Our target is the small subunit of exodeoxyribonuclease 7 from Desulfobacteraceae, part of an enzyme that degrades single-stranded DNA. The site runs along its helices and a connecting loop, a largely hydrophobic surface with charged residues at the edges.

Here is the target: MPRKKTFESTLMQLEEIVRELESGTLTLEESIKKFETGMACSKYCLQTLDKTEKKITLLMKDSQGDLVEEPFNHES

And here is our starting binder, a helical miniprotein of 72 residues: MIKLLKKIISLVLRMAGKVVEKVLKERGEGPKKNDPKIEEISREIDRIMERPEDSSESMVDKISEVIKRVIN

Folding the sequences together gives this model.
């Protein structure tokens, strides 16, 4: 049964998959399966970012859009 | 937002590169500097990333298709 995903946990899962692939310890079959999981993680993260961006854009239009250039780079 | 997007895309590219490397190694080809197959994949991905009209989800889908061709 899949766990309930969050953005942060999914991004951490993607990072771990990348580390596993870079470690060179996986077989070809394992690497392909991890790649497929990693692509799903990345799509989930991007879909979540898109939803958040749309909410922020709507709020900015409602408040006259002066924050169009506000950076969202508080995460490392 | 753009920095987090870049981080996710960078992770996707790192994943893709390692899978391609593993596939080529298992097929007995072994990746070489300036491997033309790897260079073509890199150029296609660069082309995808330079399209300002594409959503980030669309970019990942296109990258996934490129890598699946290599795997198959």
């Amino acid at each position: 049964m899949p766990r309930k995903k969050t953005f942060e946990s999914t991004l951490m899962q993607l990072e771990e998959i990348v580390r596993e692939l870079e470690s060179g310890t996986l077989t070809l079959e394992e690497s392909i399966k991890k790649f497929e999981t990693g692509m799903a993680c990345s799509k989930y993260c991007l879909q979540t970012l898109d939803k958040t961006e749309k909410k922020i854009t709507l709020l900015m239009k409602d408040s006259q859009g002066d924050l169009v250039e506000e950076p969202f780079n508080h995460e490392s | 937002m753009i920095k987090l997007l870049k981080k996710i895309i960078s992770l996707v590219l790192r994943m893709a590169g390692k899978v391609v490397e593993k596939v080529l190694k298992e097929r007995g080809e072994g990746p070489k500097k300036n491997d033309p197959k790897i260079e073509e994949i890199s150029r296609e991905i660069d082309r995808i990333m330079e399209r300002p009209e594409d959503s980030s989800e669309s970019m990942v889908d296109k990258i996934s298709e490129v890598i699946k061709r290599v795997i198959n």

Nothing here has been measured: the structures and binding outcomes are all predictions. Mutations are always in the binder, and each variant is compared with the parent sequence, the best design up to that point.

We begin with L4I and K22V. Binder L4 rests on target F7 and L49, while K22 lies against target L28 and hydrogen-bonds to the L26 backbone. Carrying both, the binder is about unchanged in predicted binding. Isoleucine keeps leucine's partners, and valine keeps L28 but loses the hydrogen bond, which seems dispensable here. The parent stays.

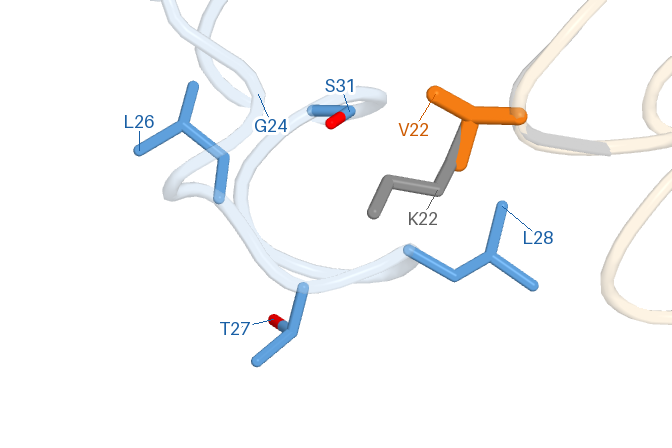
K22V near target L26 and L28, with the old side chain gray, the new one orange and target residues blue. The close-ups each come from a single predicted structure, whose polar contacts are dashed; only those that persist from model to model count as bonds in the text.

Now take M15W and K18I. Binder M15 sits among target L14, L21, F35, G38 and M39, and K18 lies along target L21 and E22. What the pair does to predicted binding is weaken it greatly. No reliable complex emerges. A rigid tryptophan may not fit where flexible methionine does, though K18I could share the blame.

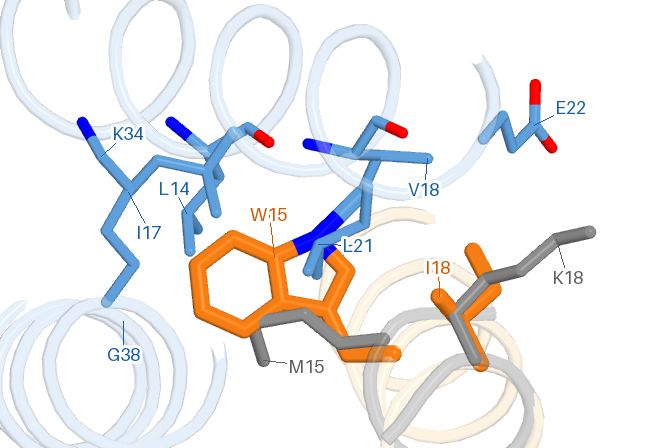
M15W and K18I amid target L14, L21, E22 and G38.

M1S changes the binder's first residue, which leans on target L49, T52 and E53. In the prediction, this variant outperforms the parent. Serine only grazes target L49 and E53, while binder I8 picks up target F7. Perhaps a smaller terminus lets the first helix settle better. This becomes the parent sequence.

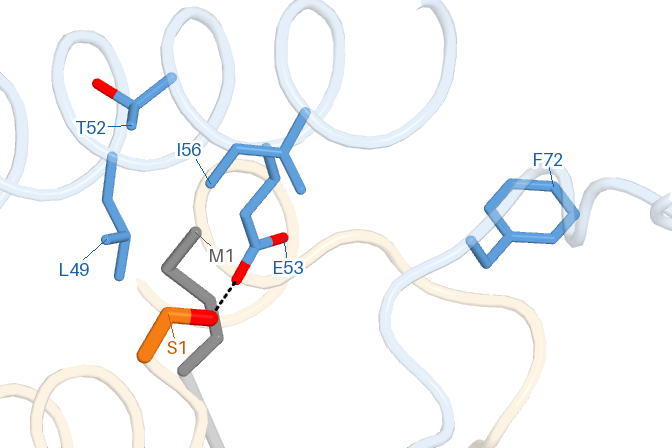
M1S beside target L49, T52 and E53.

Next come L5Q, K7R, A16M and K22D. Binder L5 brushes target L46 and L49, and A16 brushes target F35; K7 forms a salt bridge with target E15, and K22 holds the target's loop. Set against the parent, this variant is a weaker predicted binder. Arginine keeps the bridge, glutamine meets target L46, and methionine adds little. Aspartate trades its loop contacts for a hydrogen bond to target S31, and binder V23 loses target L28. That loosened packing may be the cost.

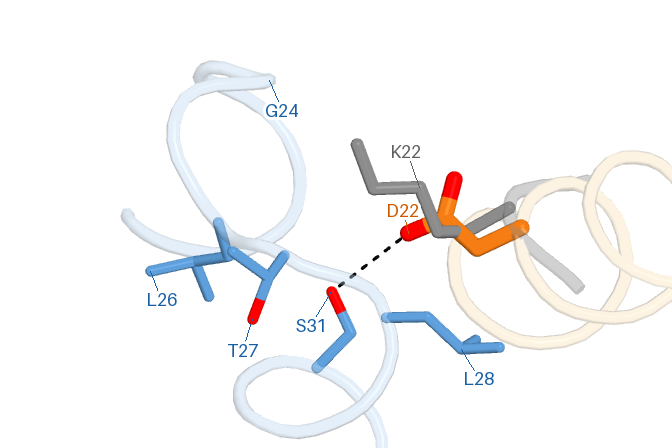
K22D near target L26, L28 and S31.

Consider L11W, K18Y, V19L and E26I. Binder L11 touches target L14, E15 and V18; K18 touches target L21 and E22; V19, target L21 and F35; and E26, target L28. In sum, the prediction is a large setback. Tryptophan additionally reaches target L11, tyrosine bonds to the target's L21 backbone, and leucine shifts toward target S31 and I32. Yet binder K7 loses its salt bridge and M15 loses target M39, suggesting that added bulk displaces the helix.

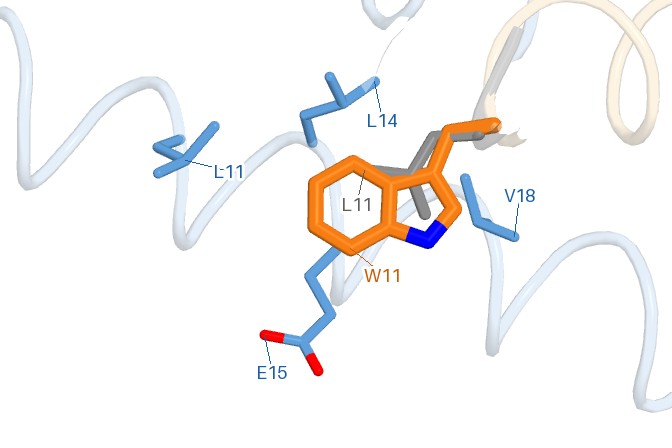
L11W against target L11, L14, E15 and V18.

With V12I and S56G, we alter binder residues that contact target M39 and L46, respectively. Carrying these, the binder is predicted to bind about as before. Isoleucine adds target S42, while glycine nearly lets go of L46, so gains and losses may cancel. Neither is kept.

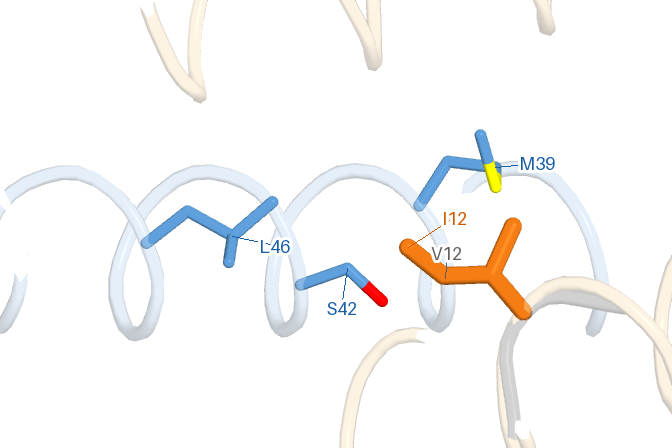
V12I near target M39, S42 and L46.

E53Q changes a binder loop residue with no lasting target contact, and V60A a third-helix residue resting on target L46. Their predicted effect is to weaken binding. Glutamine still makes no stable contact, and alanine only skims target M39, K43 and L46, so lost hydrophobic packing is the likelier cause.

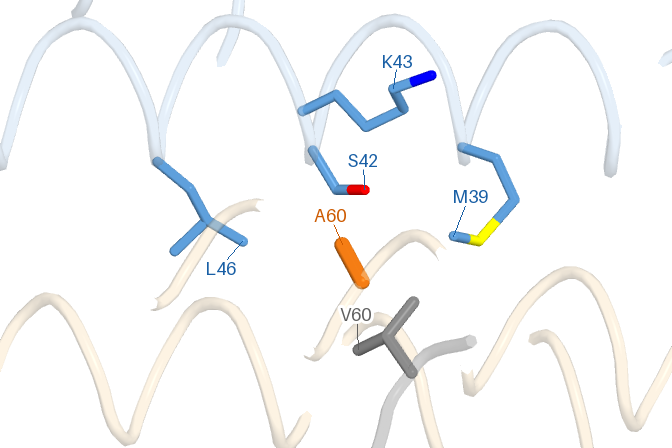
V60A facing target M39, K43 and L46.

Now for I8W, L11I, A16W and I67Y. Binder I8 nestles among target F7, S42, C45 and L46, and L11 against target L14, E15 and V18; A16 grazes target F35, and I67 presses on it. This set is predicted to underperform the parent badly. It yields no trustworthy pose. Crowding from three new aromatics is plausible, but we cannot single one out.

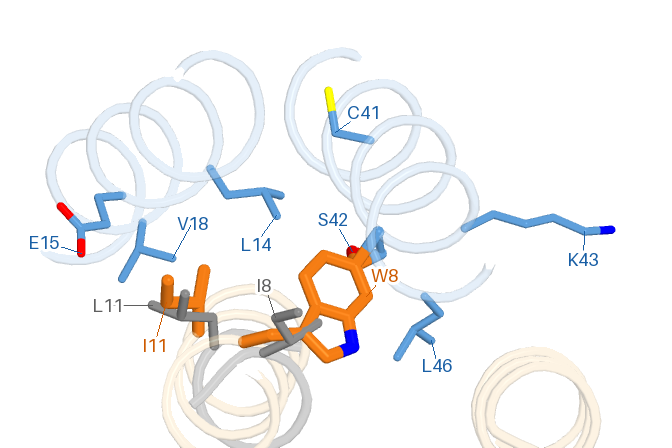
I8W and L11I near target L14, V18, S42 and L46.

Then we have S1Y, I2N, K6T and V60N. Binder S1 skims target L49 and E53, I2 and K6 have no steady partners, and V60 sits on target L46. Beside the parent, this variant is a much weaker binder in the model. Tyrosine hydrogen-bonds to target E53 and N60 to target S42, but binder L4 loses target F7. Those bonds may not repay burying a polar amide against L46.

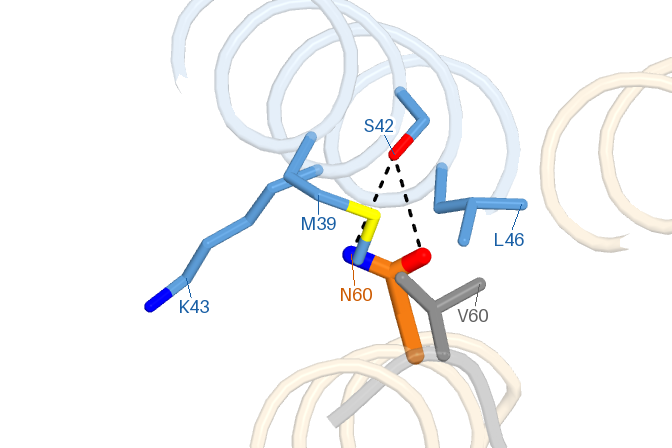
V60N near target S42 and L46.

Take S1K, E26P, V60I and D61F. Binder S1 lies near target L49 and E53, E26 on target L28, and V60 on target L46, while D61 pairs with target K43. The computed verdict is a major setback. No dependable arrangement appears. Proline may disrupt the helix, and phenylalanine cannot form a salt bridge; either could matter.

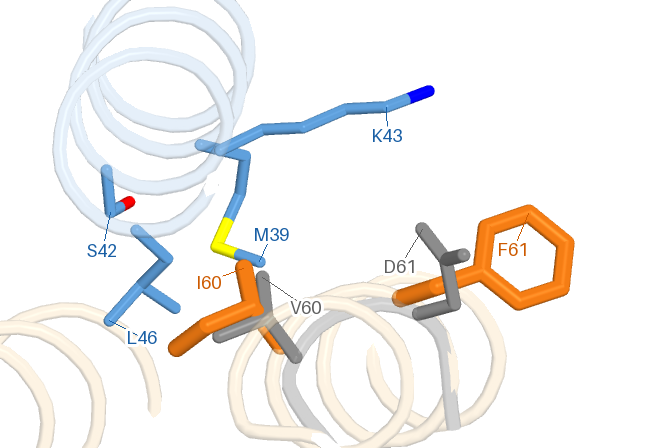
V60I and D61F near target K43 and L46.

Here is V12I alone, at the binder position touching target M39. Carrying it, the binder is essentially unchanged in predicted affinity. Isoleucine reaches target S42, and binder E57, V60 and I63 gain contacts with target K43 or M39, but V60 leaves target L46. Packing seems merely redistributed, and the parent stands.

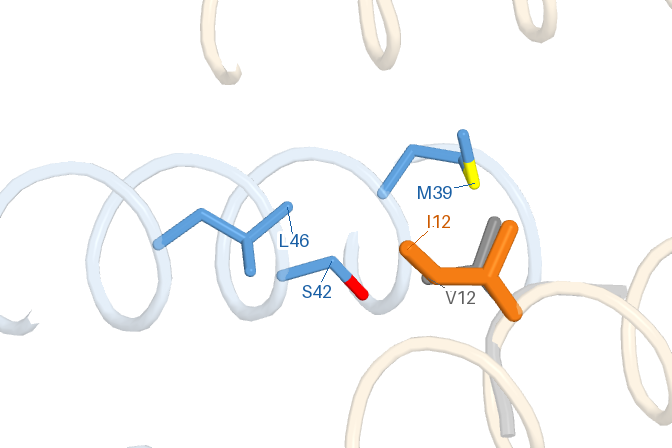
V12I near target M39 and S42, with the old binder laid onto the new pose.

Next are I8F and S64L. Binder I8 fills the space by target F7, S42, C45 and L46, and S64 lightly touches target F35 and M39. The predicted effect is to weaken binding severely. The model finds no convincing complex, possibly because one or both larger side chains hold the helices off the target.

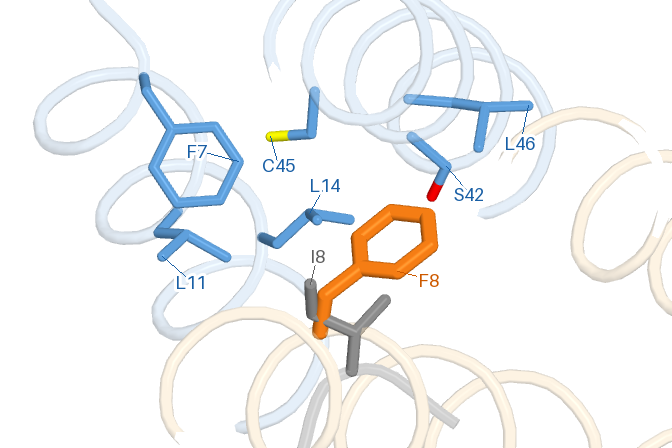
I8F among target F7, S42, C45 and L46.

E26V replaces a binder glutamate lying against target L28. By computation, it roughly matches the parent. Valine keeps that contact, suggesting the charge matters little. We do not carry it forward.

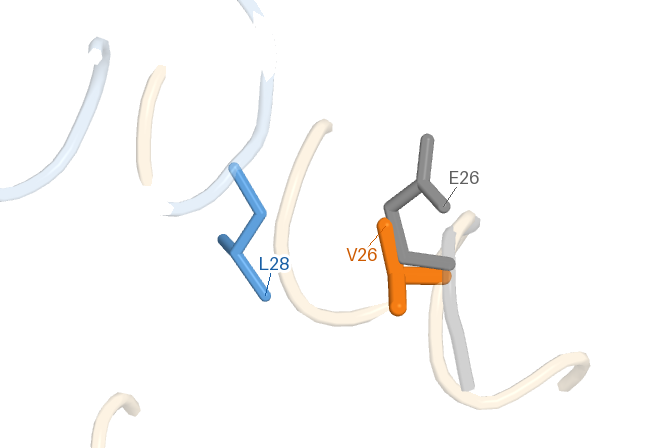
E26V beside target L28.

I8Y and D61E revisit the binder's contact with target F7, S42, C45 and L46, and its salt bridge to target K43. Against the parent, this variant is a far weaker predicted binder. Its placement is unresolved. Since D61E preserves the charge, suspicion falls on tyrosine: every variant with an aromatic at position 8 has fared badly, though always with other mutations.

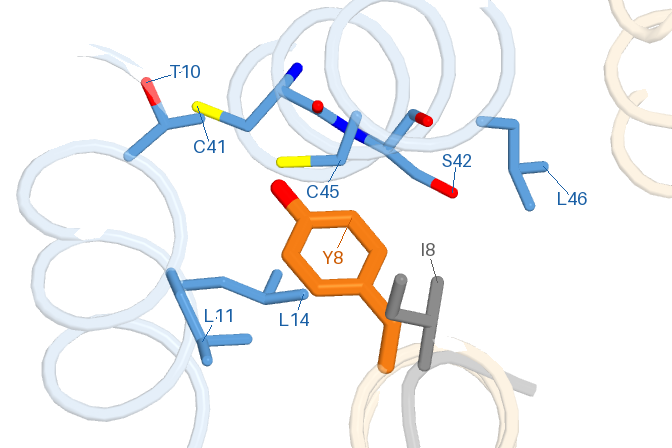
I8Y near target L14, S42, C45 and L46.

Now combine I9H, V12I, D54L and S56G. Binder I9 grazes target L46, V12 touches target M39, D54 has no steady partner, and S56 rests on target L46. The summary is a large predicted improvement. Glycine's backbone hydrogen-bonds to target D50, isoleucine moves to target S42, and binder M49 reaches target L46. Since V12I with S56G was neutral, I9H or D54L seems necessary, although neither makes a lasting target contact. They may reposition the helices. All four enter the parent sequence.

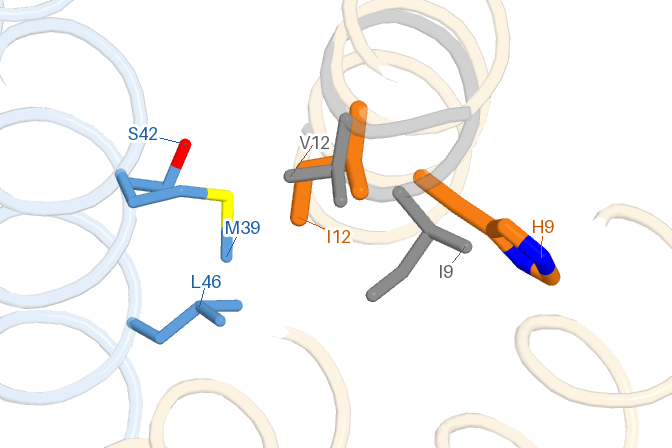
V12I and I9H near target M39, S42 and L46.

Onto that we add G17I and I67F. Binder G17 has no regular target contact, and I67 meets target F35. Carrying both, the binder is improved in predicted binding. Phenylalanine stays on F35, binder M15 regains target L21, and V19 adds target S31, though I71 loses target I32. Aromatic packing may help, as may replacing a flexible helical glycine, since I17 itself stays off the target. This is our new parent.

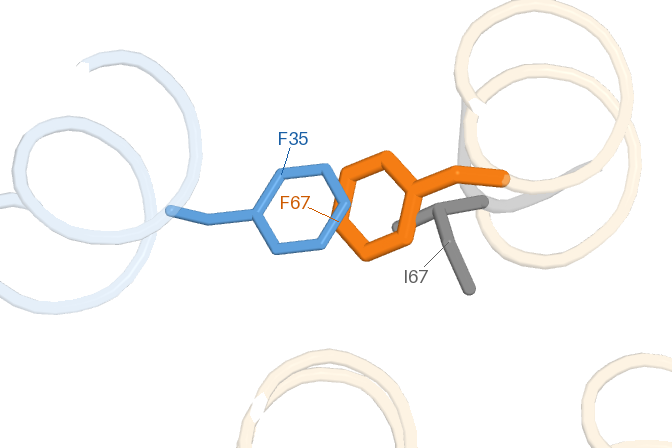
I67F against target F35.

F67Y adds a hydroxyl to that binder ring on target F35. What it does to predicted binding is leave it about as is. The ring keeps its partner, and the hydroxyl brings no evident benefit, so phenylalanine stays.

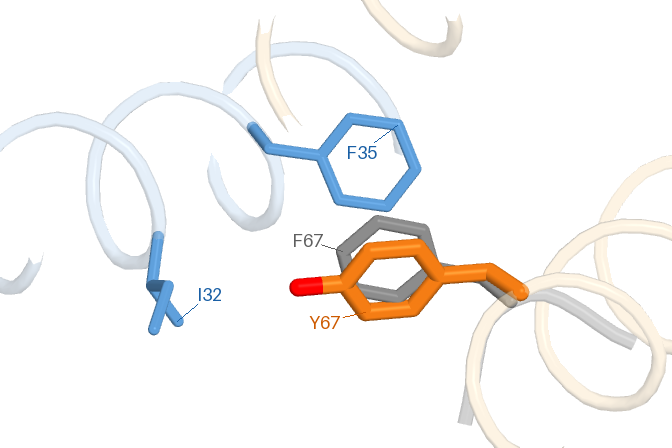
F67Y near target I32 and F35.

Consider I2V, L4Y, L11F and K22R. Binder I2 has no stable partner; L4 touches target F7 and L49; L11, target L14, E15 and V18; and K22, target L26, T27 and L28. This set about equals the parent in the prediction. Both aromatics add target L11 and arginine preserves the loop contacts, but binder K7 loses its salt bridge and M15 loses target L21. The changes may offset each other, and the parent stays.

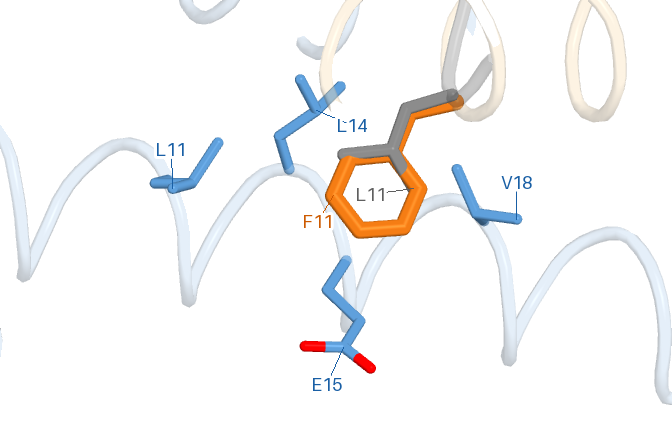
L11F against target L11, L14, E15 and V18.

The best design therefore carries M1S, I9H, V12I, G17I, D54L, S56G and I67F. It is predicted to bind far better than the start, with a confidently modelled interface.

Its sequence is: SIKLLKKIHSLILRMAIKVVEKVLKERGEGPKKNDPKIEEISREIDRIMERPELSGESMVDKISEVFKRVIN

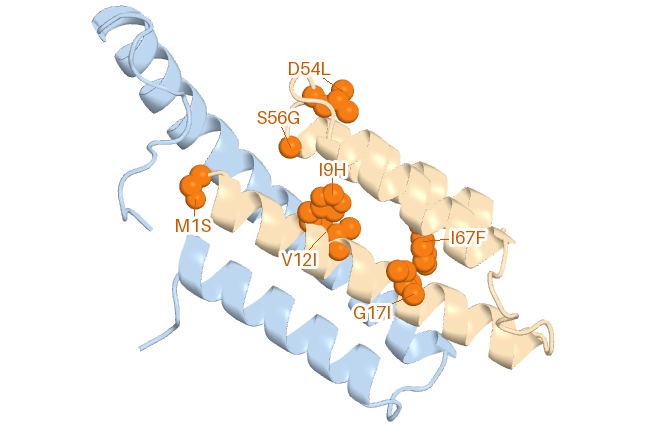
The final complex, with the target pale blue, the binder pale orange and side chains that differ from the start as orange spheres.

So what does this target want? The predictions favor a hydrophobic stripe on the binder's first helix: L4 on target F7 and L49, I8 on target C45 and L46, L11 on target L14 and V18, and M15 and V19 around target L21 and F35. From the third helix, they favor valine at 60, against target M39, S42 and K43, and phenylalanine or tyrosine at 67, on target F35. At the edges, binder K7, R14 and E57 pair with target E15, E22 and K43, and the G56 backbone meets target D50. They also favor serine over methionine at position 1, and the combination containing H9 and L54.

Avoid aromatics at binder position 8, tryptophan at 15, and alanine or asparagine at 60, remembering that each was tried only alongside other mutations. And be wary of simply adding contacts, because here extra bulk or new hydrogen bonds often come with weaker predicted binding.